Side-chain replacements in an antibody Fv against an EthD domain-containing protein

The target was an EthD domain-containing protein from unclassified Chloroflexota, or possibly one domain of it. Its site combined two stretches of helix and loop, with charged side chains alongside a few hydrophobic ones.

Target sequence: MIKVVAMYSLPEGTDPEEFWKFHTEIHASDIKKAYGPRVKKYVINRVTRIIKGELKLFAIMETWFDNEEELAEADKAAKAARAASGKTVVDDFASRVTGSFRAIVEEKEIKL

Starting Fv: VH: QVQLQQSGPDVVRPGVSVKISCKGSGYTFTNYFMHWVKQSHAKSLEWIGVIFPGNDNAKYNQKFKGKAAITVDKSSSTAYLELARLTSEDSAIYYCASSYSILKFEYWGQGTSVTVSS VL: DIVLTQSPATLSVTPGDSVSLSCRASQTVEILLHWYQQKSHESPRLLIKYASTRASGIPSRFSGSGSGTDFTLSINSVETEDFGMYFCQQTDYYPLTFGAGTKLELK

Predicted complex (target, then binder):
């Protein structure tokens, strides 16, 4: 199983409560439909307070897939489905976020 | 305070073009979507299209393809709607509307009346 | 295109009455349904966003409910300044579409 981490910031002047509702209720629903059964887990983390550093992230997302081939097929299928649907949410999210980042990560749990 | 100030009314003959302006103030113009809406016969509202000035990406209602062109001038914070080859069916009030999210129209211009006289 | 059907076309009421306006979508639009008020000779004004959230500065006598295909705007104890046109709008799919409106008028 592989994990994908994504993150983004919001431009100055954004209503954070409205955007959080949009992401968790509307954009997340679109992600679920577009990725279908290939995504095994989807976690959205809101940054509530920055303890250290200058990077002003708003959210950090975590998604899990069986392997990199499943991720690649999910991305391809999601792109095709969203292009065919005529849904506005894709344009809304992409235009409103800044500093987007997305990476495949290796998890190593250190037992305490 | 966000304000959208539209150009004044136009009375034109059939077959010409008209260009309506909408100047935005009180917000960062490139961070907000700009929509255009047609209102004919006092109450029917039709969405013409939208532009995001930050990337110049525009989407149109298919009904207005070939009729309407939406552009922006970022330096003057002004959006434009151009209507081509006007007929009496183009006589209407045209509104600009702006919002941070494409998903709702928070701020509206005062409207621009276009009258096509035969 | 998603068709929004508003009913009734006209509501004739006395101030103090409570009313409900209906908007039905031809397919689900989830909660991406908004309500606008347009008074005579004015621009539309956003009343309710995302089916049920009042826009800033909107009196509490206005409320919205519904999801999917069936939506309701309720006005509790109509005031004289409330007369005018009310439009629903969906923004889930291109093209964005409006209902034909409900006229709220003095009986």
């Amino acid at each position: 199983m592989i994990k994908v981490v994504a993150m983004y910031s919001l431009p100055e002047g954004t209503d954070p409560e409205e955007f959080w509702k949009f992401h968790t209720e509307i954009h997340a629903s679109d992600i679920k439909k577009a990725y279908g059964p290939r995504v095994k887990k989807y976690v959205i983390n809101r940054v509530t307070r920055i303890i250290k550093g200058e990077l002003k992230l708003f959210a950090i997302m975590e998604t899990w897939f069986d392997n990199e081939e499943e991720l690649a097929e999910a991305d391809k299928a999601a792109k095709a489905a969203r292009a065919a649907s005529g849904k506005t949410v894709v344009d809304d999210f992409a235009s409103r976020v800044t500093g987007s980042f997305r990476a495949i990560v290796e998890e190593k749990e250190i037992k305490l | 305070q966000v304000q959208l100030q539209q150009s004044g009314p136009d009375v034109v003959r059939p077959g010409v073009s008209v260009k309506i302006s909408c100047k935005g103030s009180g917000y960062t113009f490139t961070n907000y979507f700009m929509h255009w809406v047609k209102q004919s016969h006092a109450k029917s509202l039709e969405w013409i299209g939208v532009i995001f000035p930050g990337n110049d990406n525009a989407k149109y209602n298919q009904k207005f393809k070939g009729k309407a062109a939406i552009t922006v001038d970022k330096s003057s914070s002004t959006a434009y709607l151009e209507l081509a080859r006007l007929t009496s069916e183009d006589s209407a009030i045209y509104y600009c509307a702006s919002s941070y999210s494409i998903l709702k129209f928070e701020y509206w211009g005062q409207g621009t009346s276009v009258t096509v006289s035969s | 295109d998603i068709v929004l059907t508003q009913s009734p076309a006209t509501l004739s009421v006395t101030p103090g009455d409570s009313v409900s306006l209906s908007c039905r979508a031809s397919q689900t639009v989830e909660i991406l349904l908004h309500w606008y008020q347009q008074k005579s000779h004015e621009s539309p004004r956003l009343l309710i966003k995302y089916a049920s959230t009042r826009a800033s500065g909107i009196p509490s006598r206005f409320s919205g409910s519904g999801s999917g295909t069936d939506f309701t705007l309720s006005i509790n104890s109509v005031e004289t300044e409330d007369f005018g046109m009310y439009f629903c709008q969906q923004t889930d799919y291109y093209p964005l579409t409006f209902g034909a409106g409900t006229k709220l008028e003095l009986k």

Binder residues are marked HC (heavy chain) or LC (light chain), and unmarked residues belong to the target. Numbering is sequential along each chain and follows no antibody scheme. The structures were computed, and each effect on binding was judged from a prediction model's assessment of the interface, not measured.

The first mutant carried LC E30L, replacing a CDR-L1 glutamate that formed salt bridges with K33 and K87. It was predicted to diminish binding relative to the starting design, which stayed the running best. The leucine only grazed K87, and the likely cost was leaving two lysines without this acidic partner.

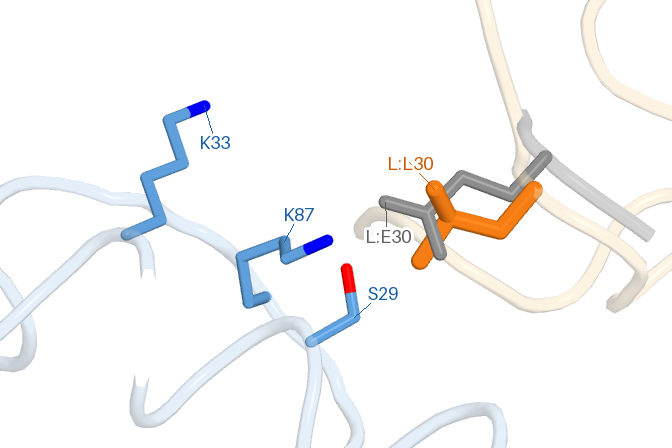
LC E30L is shown with the old side chain in gray, the new one in orange, and target S29, K33 and K87 in blue. Here and below, any dashes link polar atoms that lie close in one sampled model; a bond that most other predictions lack is treated as absent in the text.

HC T28I and HC Y100Q came together. The CDR-H1 threonine had no consistent target contact, while the CDR-H3 tyrosine hydrogen-bonded to T14 and lay against T14 and R96. This mutant ranked higher and became the running best. The isoleucine reached E12, and the glutamine hydrogen-bonded to the backbone of G13 and D15 and, through its own backbone, to R96. HC N31 also met P11, and HC L103 met T88. A closer fit along the P11 to D15 loop probably helped, though neither replacement could be credited alone.

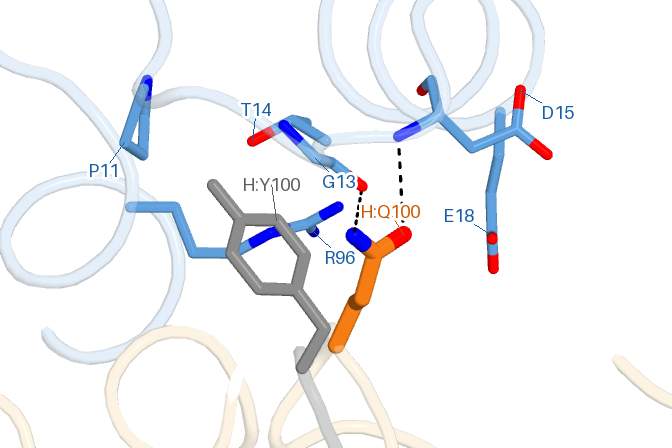
HC Y100Q is shown with target P11, G13, T14, D15, E18 and R96.

LC Y94D replaced a CDR-L3 tyrosine that rested on K87, T88 and D91, hydrogen-bonded to D91, and shared a backbone hydrogen bond with G86. The mutant ranked lower. Aspartate kept the G86 bond and added one to T88, but it brought a negative charge close to D91. Repulsion and the missing ring plausibly outweighed the new packing that other residues made on T88 and V89.

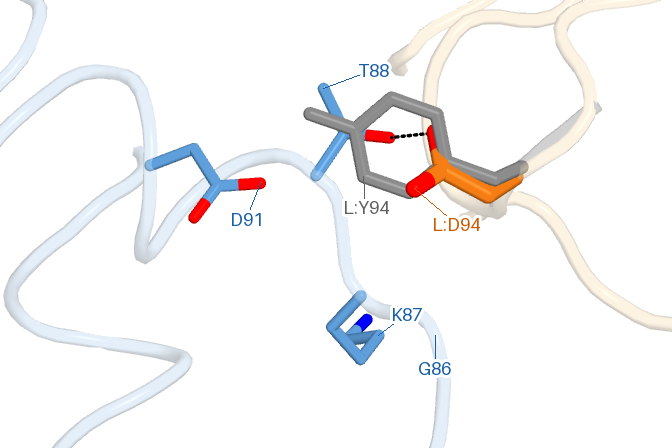
LC Y94D is shown with target G86, K87, T88 and D91.

In CDR-H2, HC F52M exchanged a phenylalanine that leaned on S95. Predicted binding was about the same, and the replacement was not kept. Methionine touched the same serine, suggesting that this contact did not require a ring.

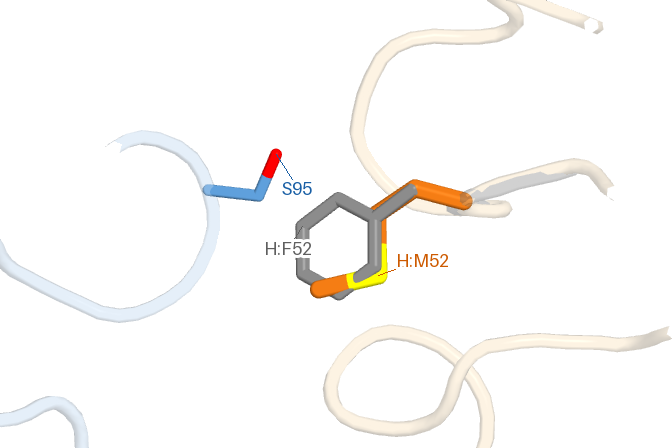
HC F52M is shown beside target S95.

Another mutant paired LC Y50M, at a CDR-L2 tyrosine touching I26, with LC Y94F, at the tyrosine hydrogen-bonded to D91. It ranked about level with the running best, which stood. Methionine still met I26, and phenylalanine kept the G86 backbone bond and the packing on T88 and D91, though not the K87 contact. The hydroxyl's bond to D91 therefore looked dispensable, at least in this pairing.

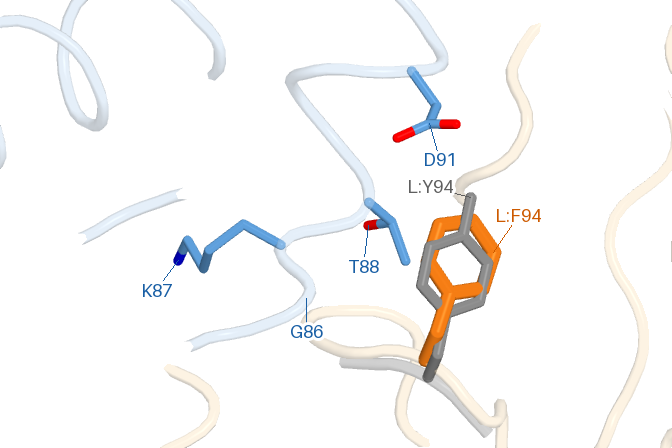
LC Y94F is shown with target G86, K87, T88 and D91.

HC I102L altered a CDR-H3 isoleucine that sat against D92 and hydrogen-bonded to it through the backbone. The replacement was predicted to boost binding and joined HC T28I and HC Y100Q in the running best. Leucine preserved both interactions and extended the packing to T88 and D91, while LC Y94 settled against G86. Because the two side chains are isomers, the gain probably came from shape, with a branch farther from the backbone fitting the helix better.

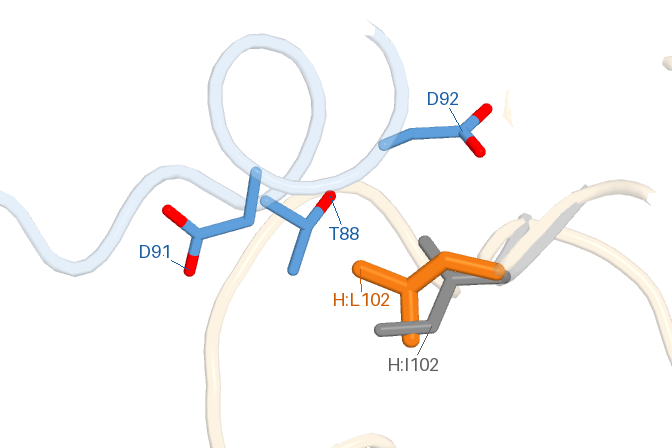
HC I102L is shown with target T88, D91 and D92.

HC L102N then put an amide in place of that leucine, which spanned T88, D91 and D92. This was predicted to impair binding. Asparagine held only the D92 contacts, and LC Y94 lost its packing on G86 and K87. A polar group of similar size was apparently a poor substitute for leucine's hydrocarbon surface.

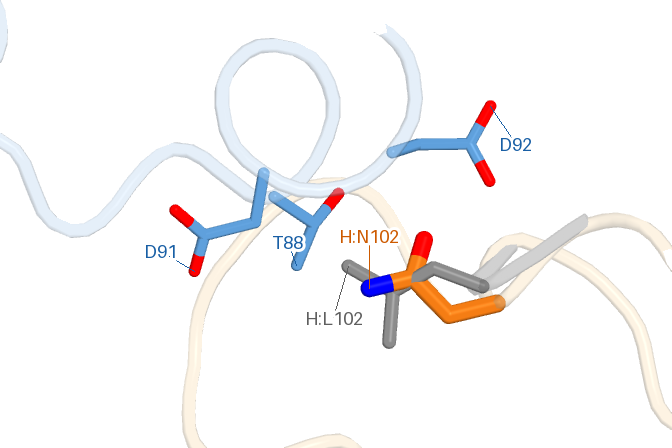
HC L102N is shown with target T88, D91 and D92.

LC D92E lengthened a CDR-L3 aspartate that lay against K87, formed a salt bridge with it, and used its backbone to hydrogen-bond to T88. The ranking hardly moved, so the aspartate stayed. Glutamate reproduced all these contacts, although LC E30 lost its own bridge to K87. Either acid seemed to serve here.

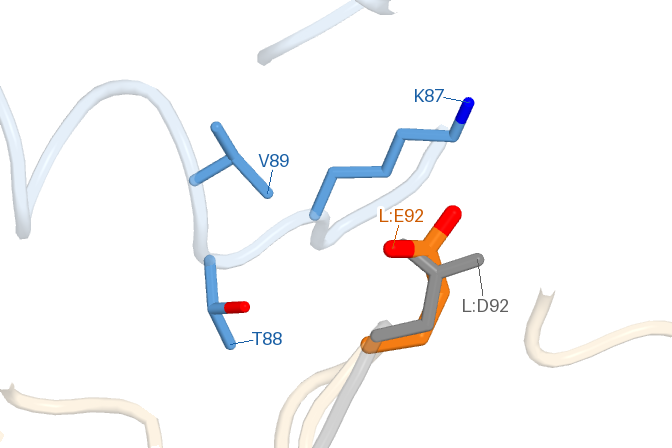
LC D92E is shown with target K87, T88 and V89.

With HC S101P, the replacement fell on a CDR-H3 serine that hydrogen-bonded to D92. The mutant ranked far lower. Proline lay against F19, F22 and R96 instead, HC L102 moved from T88 and D91 to F22 and I26, and HC Q100 lost its bond to G13. Proline lacks a hydroxyl and restricts the backbone, so it probably both removed an anchor and reshaped the loop.

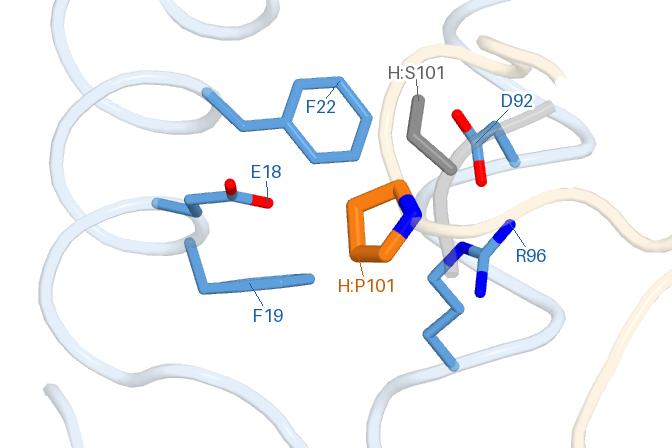
HC S101P is shown with target E18, F19, F22, D92 and R96.

HC L102H substituted an imidazole ring for the leucine side chain on T88, D91 and D92. It was predicted to diminish binding sharply. Yet histidine kept all these contacts and added a hydrogen bond to D92, so the contacts did not explain the result. Taken with the asparagine mutant, it suggested that this position favored a nonpolar, aliphatic side chain.

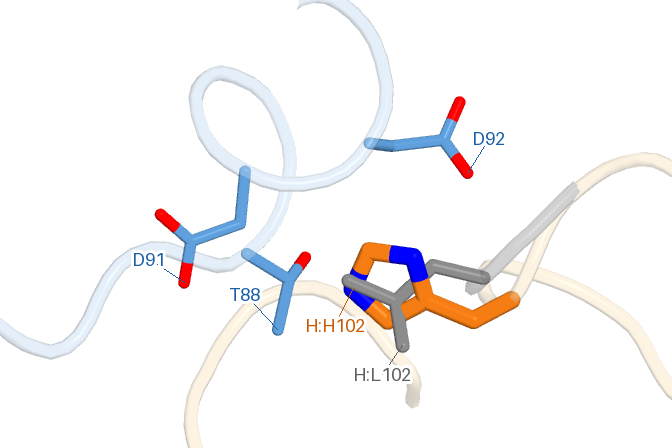
HC L102H is shown with target T88, D91 and D92.

HC Q100S and HC K104Y changed two CDR-H3 residues, the glutamine bonded to G13, D15 and R96 and a lysine that formed a salt bridge with E18. Predicted binding was essentially unchanged, and neither was carried forward. Serine kept only the backbone bond to R96, tyrosine just brushed E18, and LC I31 gained contact with I26. The lost polar interactions were either worth little or offset by that new packing.

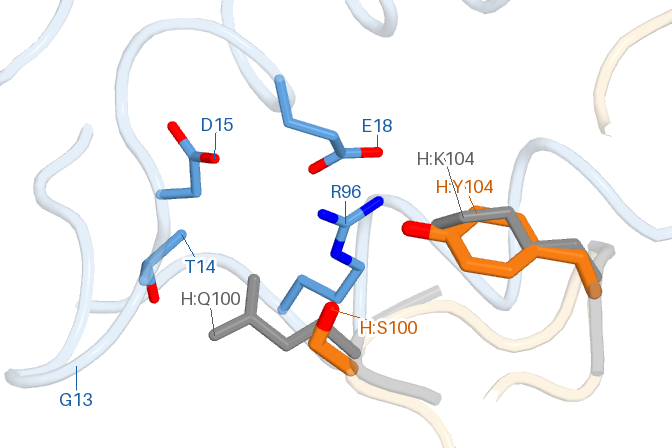
HC Q100S and HC K104Y are shown with target G13, T14, D15, E18 and R96.

LC Y93F removed the hydroxyl from a CDR-L3 tyrosine resting on S85 and K87. This mutant ranked alongside the running best and did not displace it. Phenylalanine made the same contacts, and LC K49 picked up a salt bridge with E18. The ring seemed sufficient for this packing.

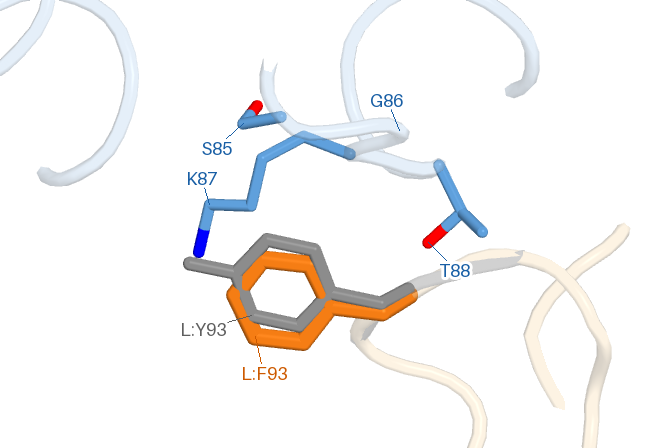
LC Y93F is shown with target S85, G86, K87 and T88.

LC Y94L replaced the tyrosine that now covered G86, K87, T88 and D91. The prediction was for impaired binding. Leucine retained the G86 backbone bond but packed only against T88, which HC L102 no longer touched. Since aspartate had also ranked lower while the phenylalanine-containing mutant held level, a broad aromatic face was probably what mattered here.

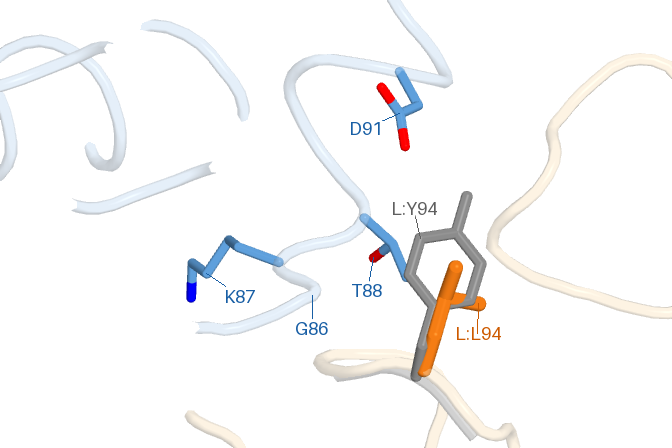
LC Y94L is shown with target G86, K87, T88 and D91.

HC Q100S appeared again, now with HC K104F, replacing the glutamine at the G13 and D15 backbone and the lysine paired with E18. There was no appreciable change in rank, and the running best stood. Serine again held only R96, phenylalanine scarcely reached E18, and LC I31 met I26. The resemblance to the tyrosine version suggested that a hydroxyl at HC position 104 made little difference.

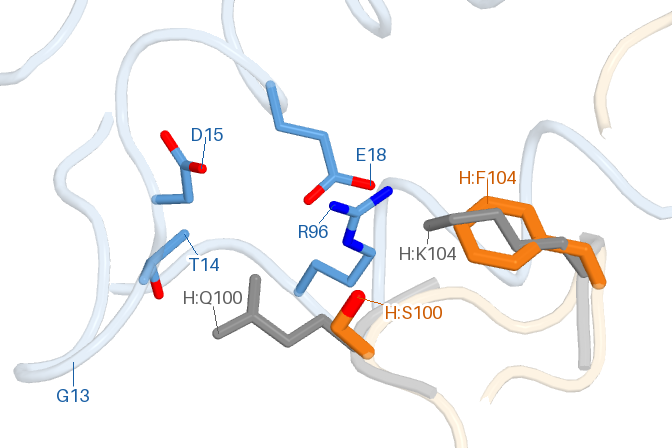
HC Q100S and HC K104F are shown with target G13, T14, D15, E18 and R96.

HC Q100R replaced the same loop-contacting glutamine, together with HC L103T at a CDR-H3 leucine touching F22, T88 and D92. The pair ranked lower. Arginine hydrogen-bonded to T14 in place of the glutamine's partners, while threonine left F22 and only skimmed T88 and D92. HC N31 also lost P11, and HC L102 lost D91. Thinner packing was a plausible cause, but the two replacements could not be separated.

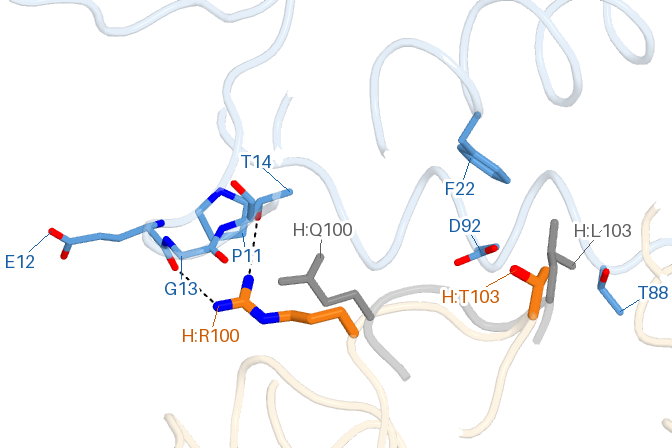
HC Q100R and HC L103T are shown with target P11 to T14, F22, T88 and D92.

HC F33M and HC L103W exchanged a CDR-H1 phenylalanine lying on S95 and R96 and the leucine on F22, T88 and D92. Together they were predicted to impair binding severely. Methionine made only a glancing contact with D92, and tryptophan met T88 and D92, hydrogen-bonding to the latter, but lost F22. HC S101 gave up its D92 bond, and HC L102 shifted from T88 and D91 to F22, much as in the proline mutant. The bulky indole, the missing phenyl ring, or both may have displaced CDR-H3.

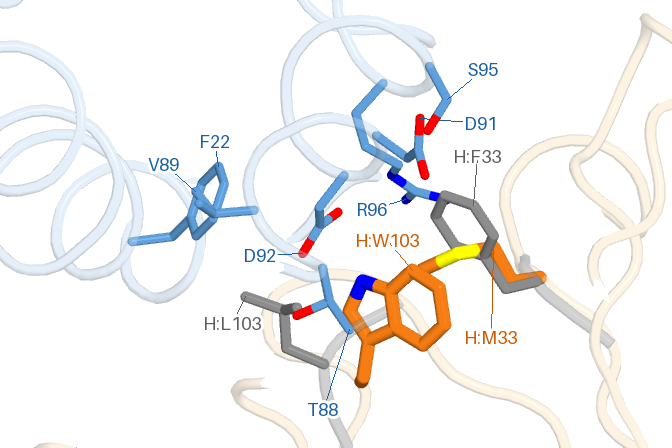
HC L103W and HC F33M are shown with target F22, T88, V89, D91, D92, S95 and R96.

HC K104Y, on its own, replaced the lysine bridged to E18. Predicted binding stayed much the same, and the lysine was retained. Tyrosine hydrogen-bonded to E18, and LC I31 again touched I26. The salt bridge thus appeared replaceable. Because the version that also carried HC Q100S had ranked similarly, the glutamine's side-chain bonds seemed inessential too, at least in that background.

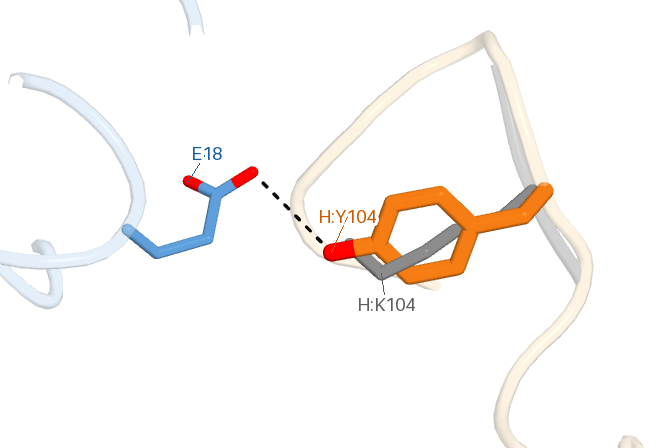
HC K104Y is shown beside target E18.

The best design overall carried HC T28I, HC Y100Q and HC I102L. It ranked far higher than the starting Fv, and its interface was predicted with confidence.

Final Fv: VH: QVQLQQSGPDVVRPGVSVKISCKGSGYIFTNYFMHWVKQSHAKSLEWIGVIFPGNDNAKYNQKFKGKAAITVDKSSSTAYLELARLTSEDSAIYYCASSQSLLKFEYWGQGTSVTVSS VL: DIVLTQSPATLSVTPGDSVSLSCRASQTVEILLHWYQQKSHESPRLLIKYASTRASGIPSRFSGSGSGTDFTLSINSVETEDFGMYFCQQTDYYPLTFGAGTKLELK

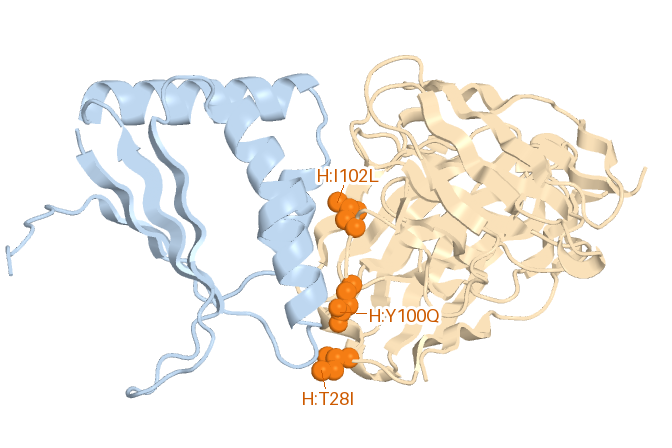
The whole final complex is shown with the target in pale blue, the binder in pale orange, and the side chains that differ from the start as orange spheres.

Overall, the predictions favored a binder that closed CDR-H3 and CDR-L3 around T88, D91 and D92. That meant leucine at HC 102, an aromatic ring at LC 94, and a loop shape that let HC S101 hydrogen-bond to D92. They also favored acidic partners for the target's lysines, with glutamate at LC 30 and either acid at LC 92. HC L103 and HC F33 looked worth keeping, and HC I28 with HC Q100 suited the P11 to D15 loop, although that evidence came from paired replacements. HC 52, HC 104, LC 50 and LC 93 tolerated the alternatives tried.

The predictions disfavored polar side chains at HC 102, proline at HC 101, leucine at LC 30, and aspartate or leucine at LC 94, as well as both pairs that shrank or enlarged HC L103. New contacts elsewhere did not rescue any mutant in which HC L102 came away from T88 or D91.